The target was a C40 family peptidase from Sphingomonadales.

Target sequence: MAVAMRAAPSHAATAVSELLRGEGFAVVDSSGEWAWGYSIHDGYVGYVPVDNIGAYVQPTHIVSTPAALIFASASIKAPVIERLPMGARLAVTASENAFHRVEGGFVHDRHLSPIDRTTTDYVAVAARLTGVPYRWGGRSGDGIDCSGLVQIALAFAGIPSPRDSDQQQALGRAVAEGEPLRRGDLVFLPGHVGMMADETHLLHANAFWMQVVTEPLADVVARQPEEQGITALRRLS

Starting minibinder: AVAAIRKFLAERDLRIRSLTAKPNTIEVEVEDEDGETFTVEFEFDRDGDFRKAEAKGPKADIDLEDIEFDSEALAALGTVR

Backbone model:
């Protein structure tokens, strides 16, 4: 399961980001049940429960399907112990049949990819999460926000990404005025980001539909207030 | 050094959003009481001693000359479980 990273040391505090199992977190200070620090992959700062932070483990694999299951033994008939979101990271210590041994049990080979195997088509990765609910601060298949979707997808391409959409505007290079959009281009609107699925459709987690969808970019722009529109276009390759 | 940076910024009502570590520099994205964001860059010498801080951005309006690095809490790398 994913762990909320919060703005204050309280379960009622706003979730500002989310950490997936196997991701790194640097604990700078801890008091009571809360750790304060930052996530290793994007430097984002917040509070997480100390019970959700264990000893450092170097991951070897990443969950590459919308979800993965941890089984009690190396069999599809074994009890399921845990469900993991796409992007979760695991250290595989042994392999048996079509299963990999990890902390807590066994994960089927088809649910994992080696962490150093990258894809060029990060749009296809994001598309796997179509229909996932929009959730402010989310980075998982249980709920994801606009910049979280971009960040998770880029992780599979080996492209480091900051957490928030305003920070993501510095990625890649600008798409020049008059230069046609193409699959993979990042499109920014006030407080929002998505990626082009093709020359005309935007794939994004958005609060209008409250889910991950692919829709015409023109429809997204048409829904904007008169004084607001596309603020930046970025190309990563 | 991160604990000292946190204390310094909190005393000035600045909340840290994110950190970027570089060889001799820690860049900190901060948010003020009004929700405005900017970058504060903390520079250190080769011995790890603090040299200077610089605020960058259109709303960066802060005096950065009073930083003291008395002690450094160790950051402990962990894994989310």
């Amino acid at each position: 399961m994913a762990v909320a990273m919060r703005a204050a040391p309280s379960h009622a505090a706003t979730a500002v980001s989310e950490l997936l199992r196997g991701e790194g977190f640097a604990v700078v200070d801890s008091s009571g049940e809360w750790a304060w620090g930052y996530s290793i992959h994007d430097g984002y700062v917040g509070y997480v429960p100390v019970d959700n932070i264990g000893a450092y483990v170097q991951p070897t694999h990443i969950v590459s399907t919308p979800a993965a299951l941890i089984f009690a033994s190396a069999s599809i008939k074994a009890p399921v112990i845990e469900r993991l979101p796409m992007g979760a990271r695991l250290a595989v210590t042994a392999s048996e049949n079509a299963f990999h041994r990890v902390e807590g049990g066994f994960v089927h080979d088809r649910h994992l990819s080696p962490i150093d195997r990258t894809t060029t088509d990060y749009v296809a990765v994001a598309a796997r999460l179509t229909g996932v609910p929009y959730r402010w601060g989310g980075r998982s298949g249980d709920g994801i926000d606009c910049s979280g979707l971009v960040q998770i997808a880029l992780a599979f391409a080996g492209i480091p990404s900051p957490r928030d959409s305003d920070q993501q505007q510095a990625l890649g290079r600008a798409v020049a005025e008059g230069e046609p959009l193409r699959r993979g281009d990042l499109v920014f609107l006030p407080g929002h980001v998505g990626m082009m699925a093709d020359e005309t459709h935007l794939l994004h987690a958005n609060a209008f539909w409250m889910q991950v969808v692919t829709e015409p970019l023109a429809d997204v722009v048409a829904r904007q207030p008169e004084e607001q529109g596309i603020t930046a276009l970025r190309r990563l390759s | 050094a991160v604990a000292a940076i946190r204390k310094f910024l909190a005393e000035r009502d600045l909340r840290i959003r994110s950190l970027t570590a570089k060889p001799n520099t820690i860049e900190v994205e901060v948010e003020d009481e009004d929700g405005e964001t900017f970058t504060v860059e903390f520079e250190f010498d080769r011995d790890g001693d603090f040299r200077k801080a610089e605020a960058k951005g259109p709303k960066a309006d802060i005096d950065l000359e009073d930083i003291e690095f008395d002690s450094e809490a160790l950051a402990a790398l962990g894994t989310v479980r």

All structures and effects on binding were computed, not measured.

The first candidate combined R6Q and T79H. Binder R6, in helix 1, formed a salt bridge with target D29, hydrogen-bonded to Y47 and lay against W36; T79, in strand 5, touched target G22 and Y56. The variant was predicted to lose affinity, so the starting design remained the current lead. H79 kept the hydrogen bonds to the target backbone, but Q6 held only W36, suggesting that arginine's polar contacts were missed.

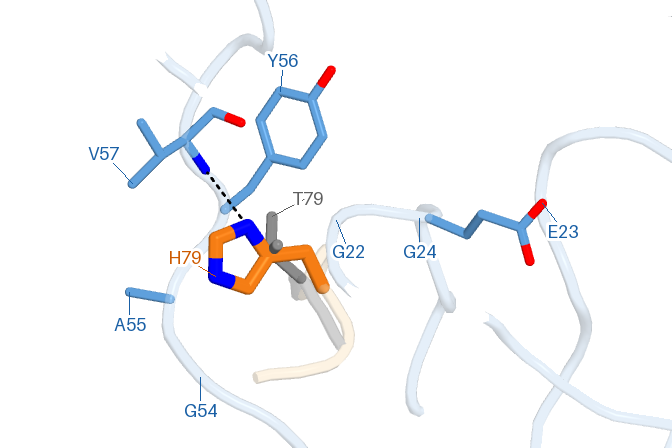
T79H near target G22, G54, Y56 and V57, with the old side chain gray, the new one orange and target residues blue. Only one of the repeated predictions is pictured each time, with dashes for its possible hydrogen bonds; the text counts only contacts that most of the models share.

The next candidate carried A3F, I16W and L77F. Binder A3 (helix 1) grazed target V28, I16 (strand 1) rested on target W36 and V45, and L77 (strand 5) on target I40 and Y56. Predicted affinity fell relative to the current lead. F3 reached target V28 and D29, W16 kept the same partners, and F77 left I40 and Y56 for target A26. The aromatics may have been too bulky, though none was tested alone.

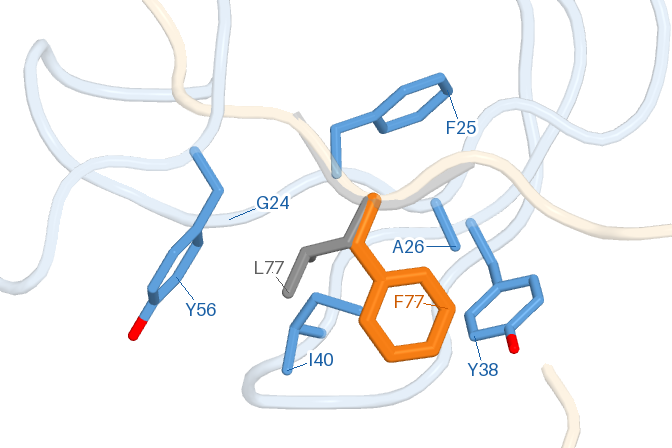
L77F with target A26, I40 and Y56.

E29L changed a strand 2 glutamate that only brushed target Q167. So edited, the binder was predicted to bind more strongly, and it became the current lead. L29 settled against Q167, although binder S18 lost its hydrogen bond to that residue and I16 lost target W36. Leucine probably suited the spot because it is cheaper to bury than a carboxylate.

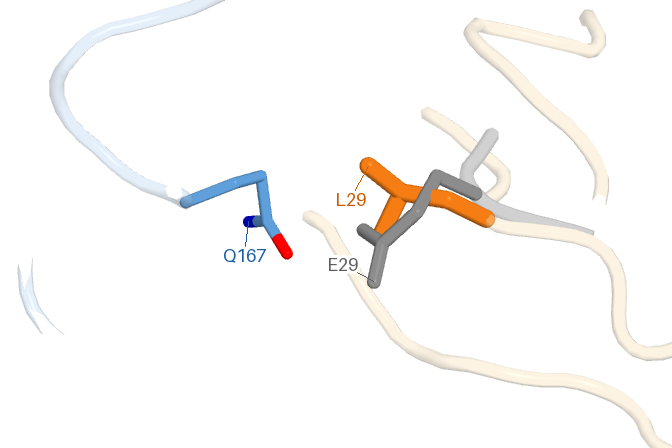
E29L beside target Q167.

R6H was paired with G78S, altering the arginine that held target D29, W36 and Y47 and a strand 5 glycine whose backbone bonded to target F25. Together, the changes appeared to disfavor modelled binding and were dropped. S78 added a hydrogen bond to the F25 backbone, while H6 retained only W36. Histidine, shorter and mostly uncharged, was likely a poor substitute for arginine.

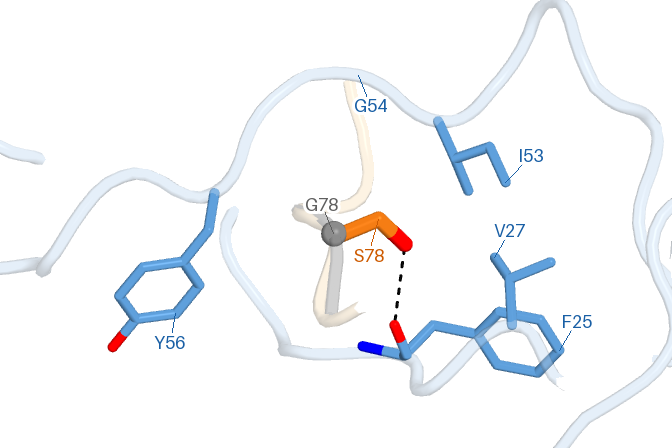
G78S with target F25, V27 and Y56.

R6F, T79F and V80I came together. Binder R6 touched target D29, W36 and Y47, T79 touched target G22 and Y56, and V80, in strand 5, nestled among target V3, L19, L20, R21 and E23. One would expect this variant to bind about as tightly as the current lead, which was kept. F6 traded polar contacts for a broad patch including target V28, W36, Y38 and V45. F79 lay on target E23, G24 and Y56 but lost a hydrogen bond to V57, and I80 kept most of valine's neighbors. New nonpolar contact may have offset the lost polar bonds.

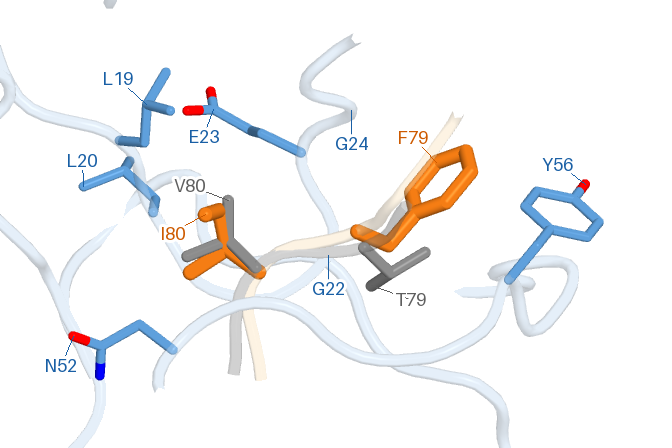
V80I and T79F with target L19, L20, E23, G24 and Y56.

Another candidate joined S18T, at a strand 1 serine lying on target Y44, with G78S and V80I, where the binder backbone paired with target F25, G22 and E23. With these applied, predicted binding was roughly maintained, and the current lead stood. T18 additionally touched target G43, S78 gave its extra hydrogen bond, and I80 reached target F25. These small enlargements seemed to fit without offering a net benefit.

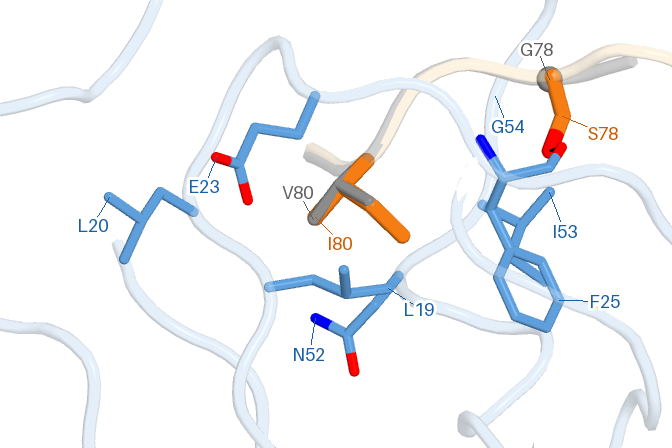
V80I and G78S with target L19, L20, E23 and F25.

A75P and A76V were then combined with V80I. Binder A75, in a loop, skimmed target A26, V27 and V28; A76, in strand 5, paired with the target V27 backbone; and V80 sat by target V3, L19 and L20. The variant was predicted to gain affinity, and all three changes were carried forward. P75 rested on target V28, while V76 and I80 preserved the backbone pairing. Proline may have stiffened the loop and valine favored the strand, but no single change could be credited.

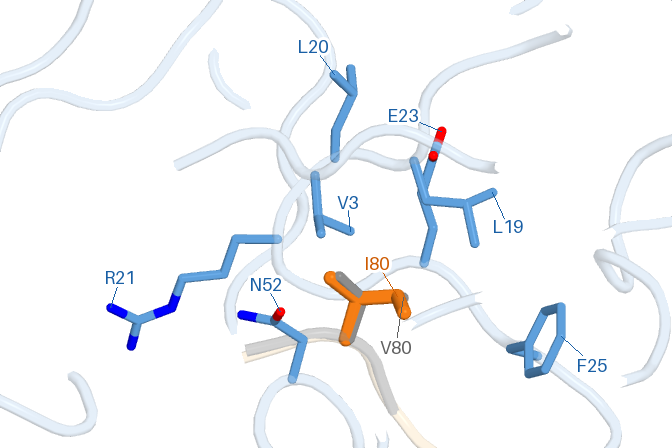
V80I among target V3, L19, L20 and R21.

L29F and V76T altered the leucine against target Q167 and the valine paired with target V27. Computed affinity stayed about level, and neither change was adopted. F29 still met Q167, and T76 kept the backbone bond. The ring apparently added little over leucine, and threonine shares valine's strand-friendly branched shape.

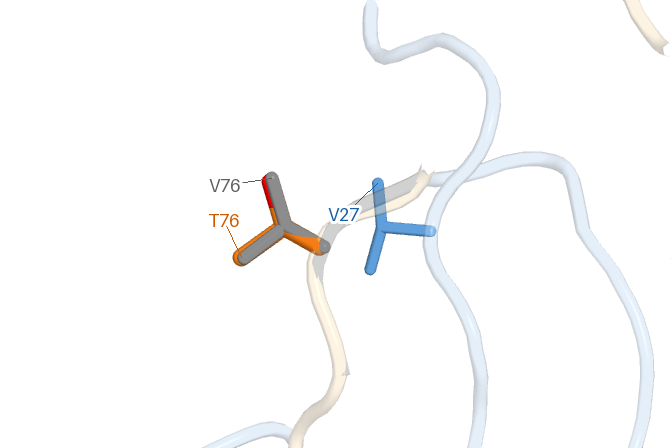
V76T beside target V27.

R15H replaced a strand 1 arginine in glancing contact with target V45. The edited binder was predicted to bind about as strongly as the current lead, which stayed. H15 made no lasting target contact, suggesting that this side chain contributed little.

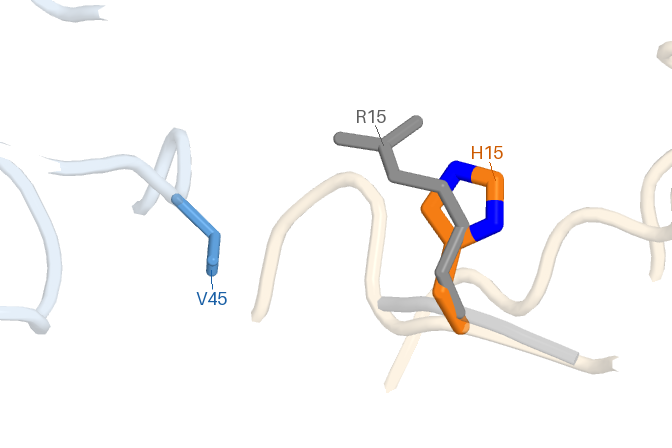
R15H near target V45.

R6W changed only the helix 1 arginine that engaged target D29, W36 and Y47. Taken on its own, it appeared to disfavor modelled binding severely and was discarded. W6 touched just W36. It had neither arginine's polar bonds nor the broad contact phenylalanine had found, which probably explained the large loss.

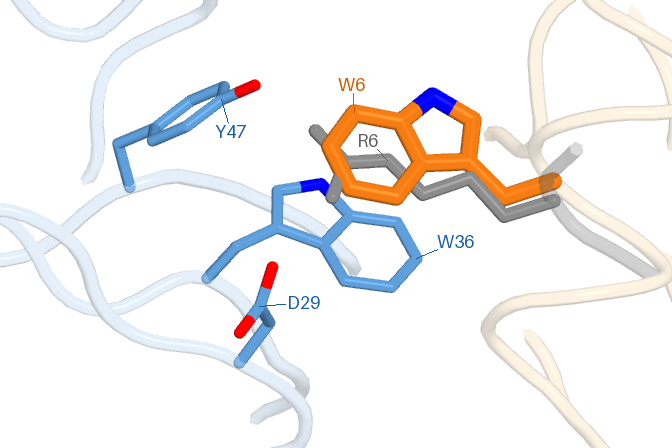
R6W with target D29, W36 and Y47.

A3R and L77E changed the helix 1 alanine at the edge of target V28 and the strand 5 leucine on target I40 and Y56. One would expect this variant to bind more tightly, and it became the current lead. R3 hydrogen-bonded to the V28 backbone and took over the salt bridge to target D29 from binder R6. E77 kept leucine's partners, and binder T79 gained contact with target V57. The bonds from R3 were a plausible cause, though the two changes were never separated.

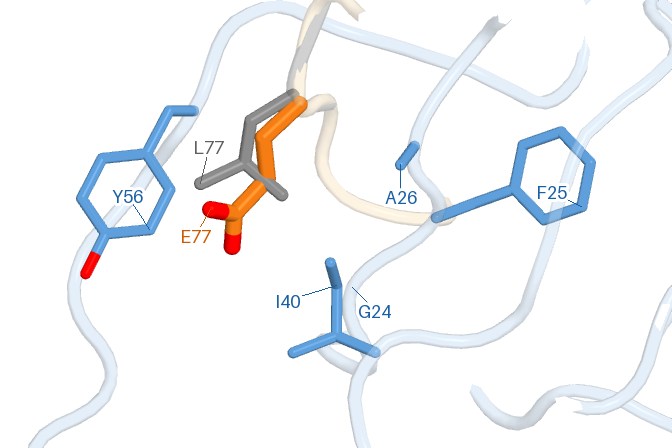
L77E with target I40 and Y56.

R6M and I80E followed. Binder R6 now touched target W36 and Y47, and I80 occupied the site around target V3, L19 and L20. With both applied, predicted binding was reduced, and the current lead was retained. The binder shifted on the target. M6 spread over the patch F6 had used, while E80 abandoned its site and its backbone bonds to target G22 and E23 for N52 and I53. A charge was probably unwelcome in that largely nonpolar site.

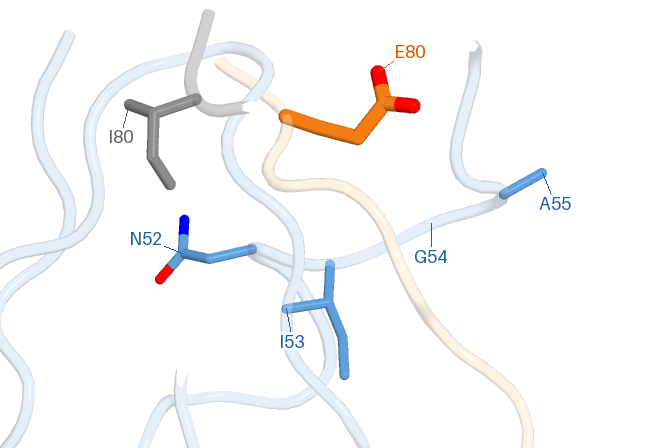
I80E, with the old binder laid onto the new pose, near target N52 and I53.

S18K lengthened the strand 1 side chain resting on target Y44. The variant was predicted to lose affinity and was set aside. K18 touched target G43 instead of Y44. Since threonine had kept Y44, the position seemed better suited to a short side chain than a long, charged one.

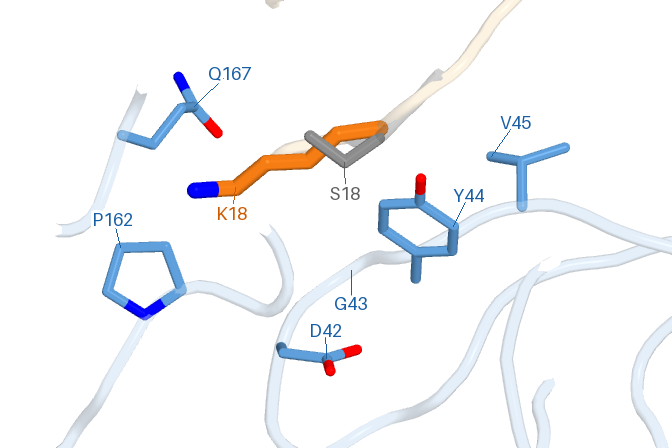
S18K with target G43, Y44 and Q167.

R46A removed a binder loop arginine that had no persistent contact with the target. Predicted affinity stayed about level, and the change was not kept. A46 made no steady contact either, consistent with a position outside the interface.

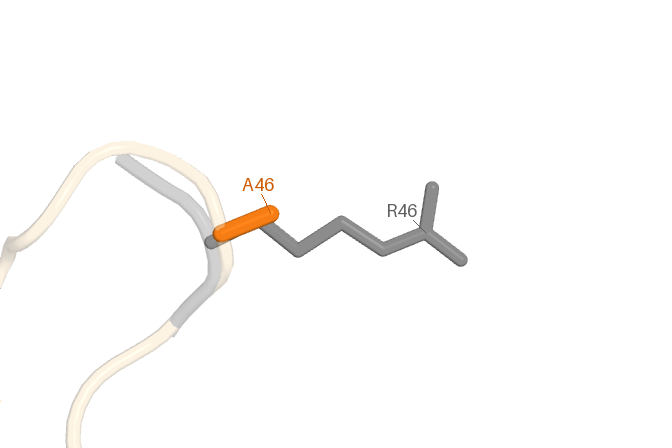
R46A, with no target residue close enough to be drawn.

V2A trimmed a helix 1 valine lying against target V28 and W36. With this change, the binder was predicted to bind less strongly, so valine stayed. A2 kept V28 but lost W36, and binder R17 and S18 slipped off target Y44. The lost packing apparently outweighed gains elsewhere, including a restored salt bridge from binder R6 to target D29.

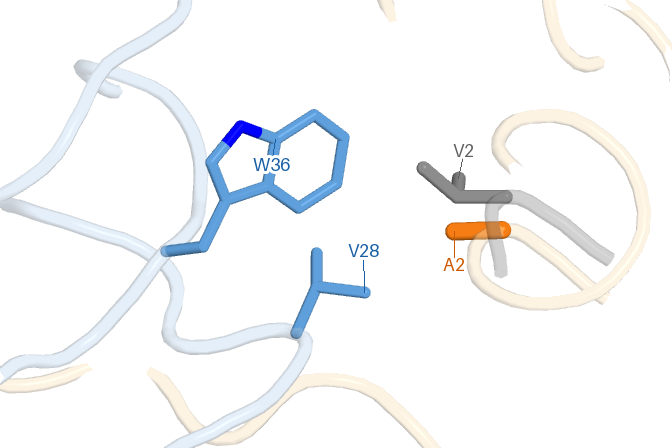
V2A with target V28 and W36.

The best design overall carried A3R, E29L, A75P, A76V, L77E and V80I. It was predicted to bind far better than the starting design, with a confidently modelled interface.

Final sequence: AVRAIRKFLAERDLRIRSLTAKPNTIEVLVEDEDGETFTVEFEFDRDGDFRKAEAKGPKADIDLEDIEFDSEALPVEGTIR

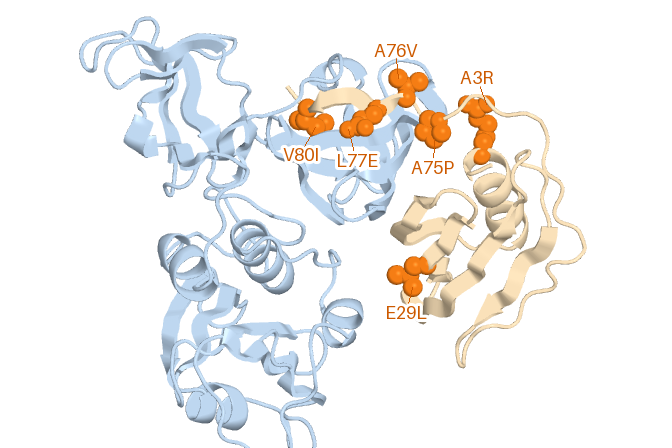
The final complex, with the target pale blue, the binder pale orange and side chains that differ from the start as orange spheres.

Overall, the predictions favored two binder strands making backbone bonds to the target: strand 5 with target G22, E23, F25, V27 and G54, and strand 1 with target G43 and V45. In and just before strand 5, they favored proline at 75, a branched residue at 76 and valine or isoleucine at 80, while 77 accepted glutamate. Around strand 1, they favored a small residue at 18 and a nonpolar one at 29 against target Q167; binder R17, never varied, formed salt bridges with target D164 and D166. In helix 1, they favored valine at 2 and arginines at 3 and 6, covering target V28, D29, W36 and Y47. The clearest things to avoid were tryptophan at 6, lysine at 18 and alanine at 2. Glutamate at 80, glutamine or histidine at 6, and aromatics at 3, 16 and 77 also looked unfavorable, but were seen only alongside other changes.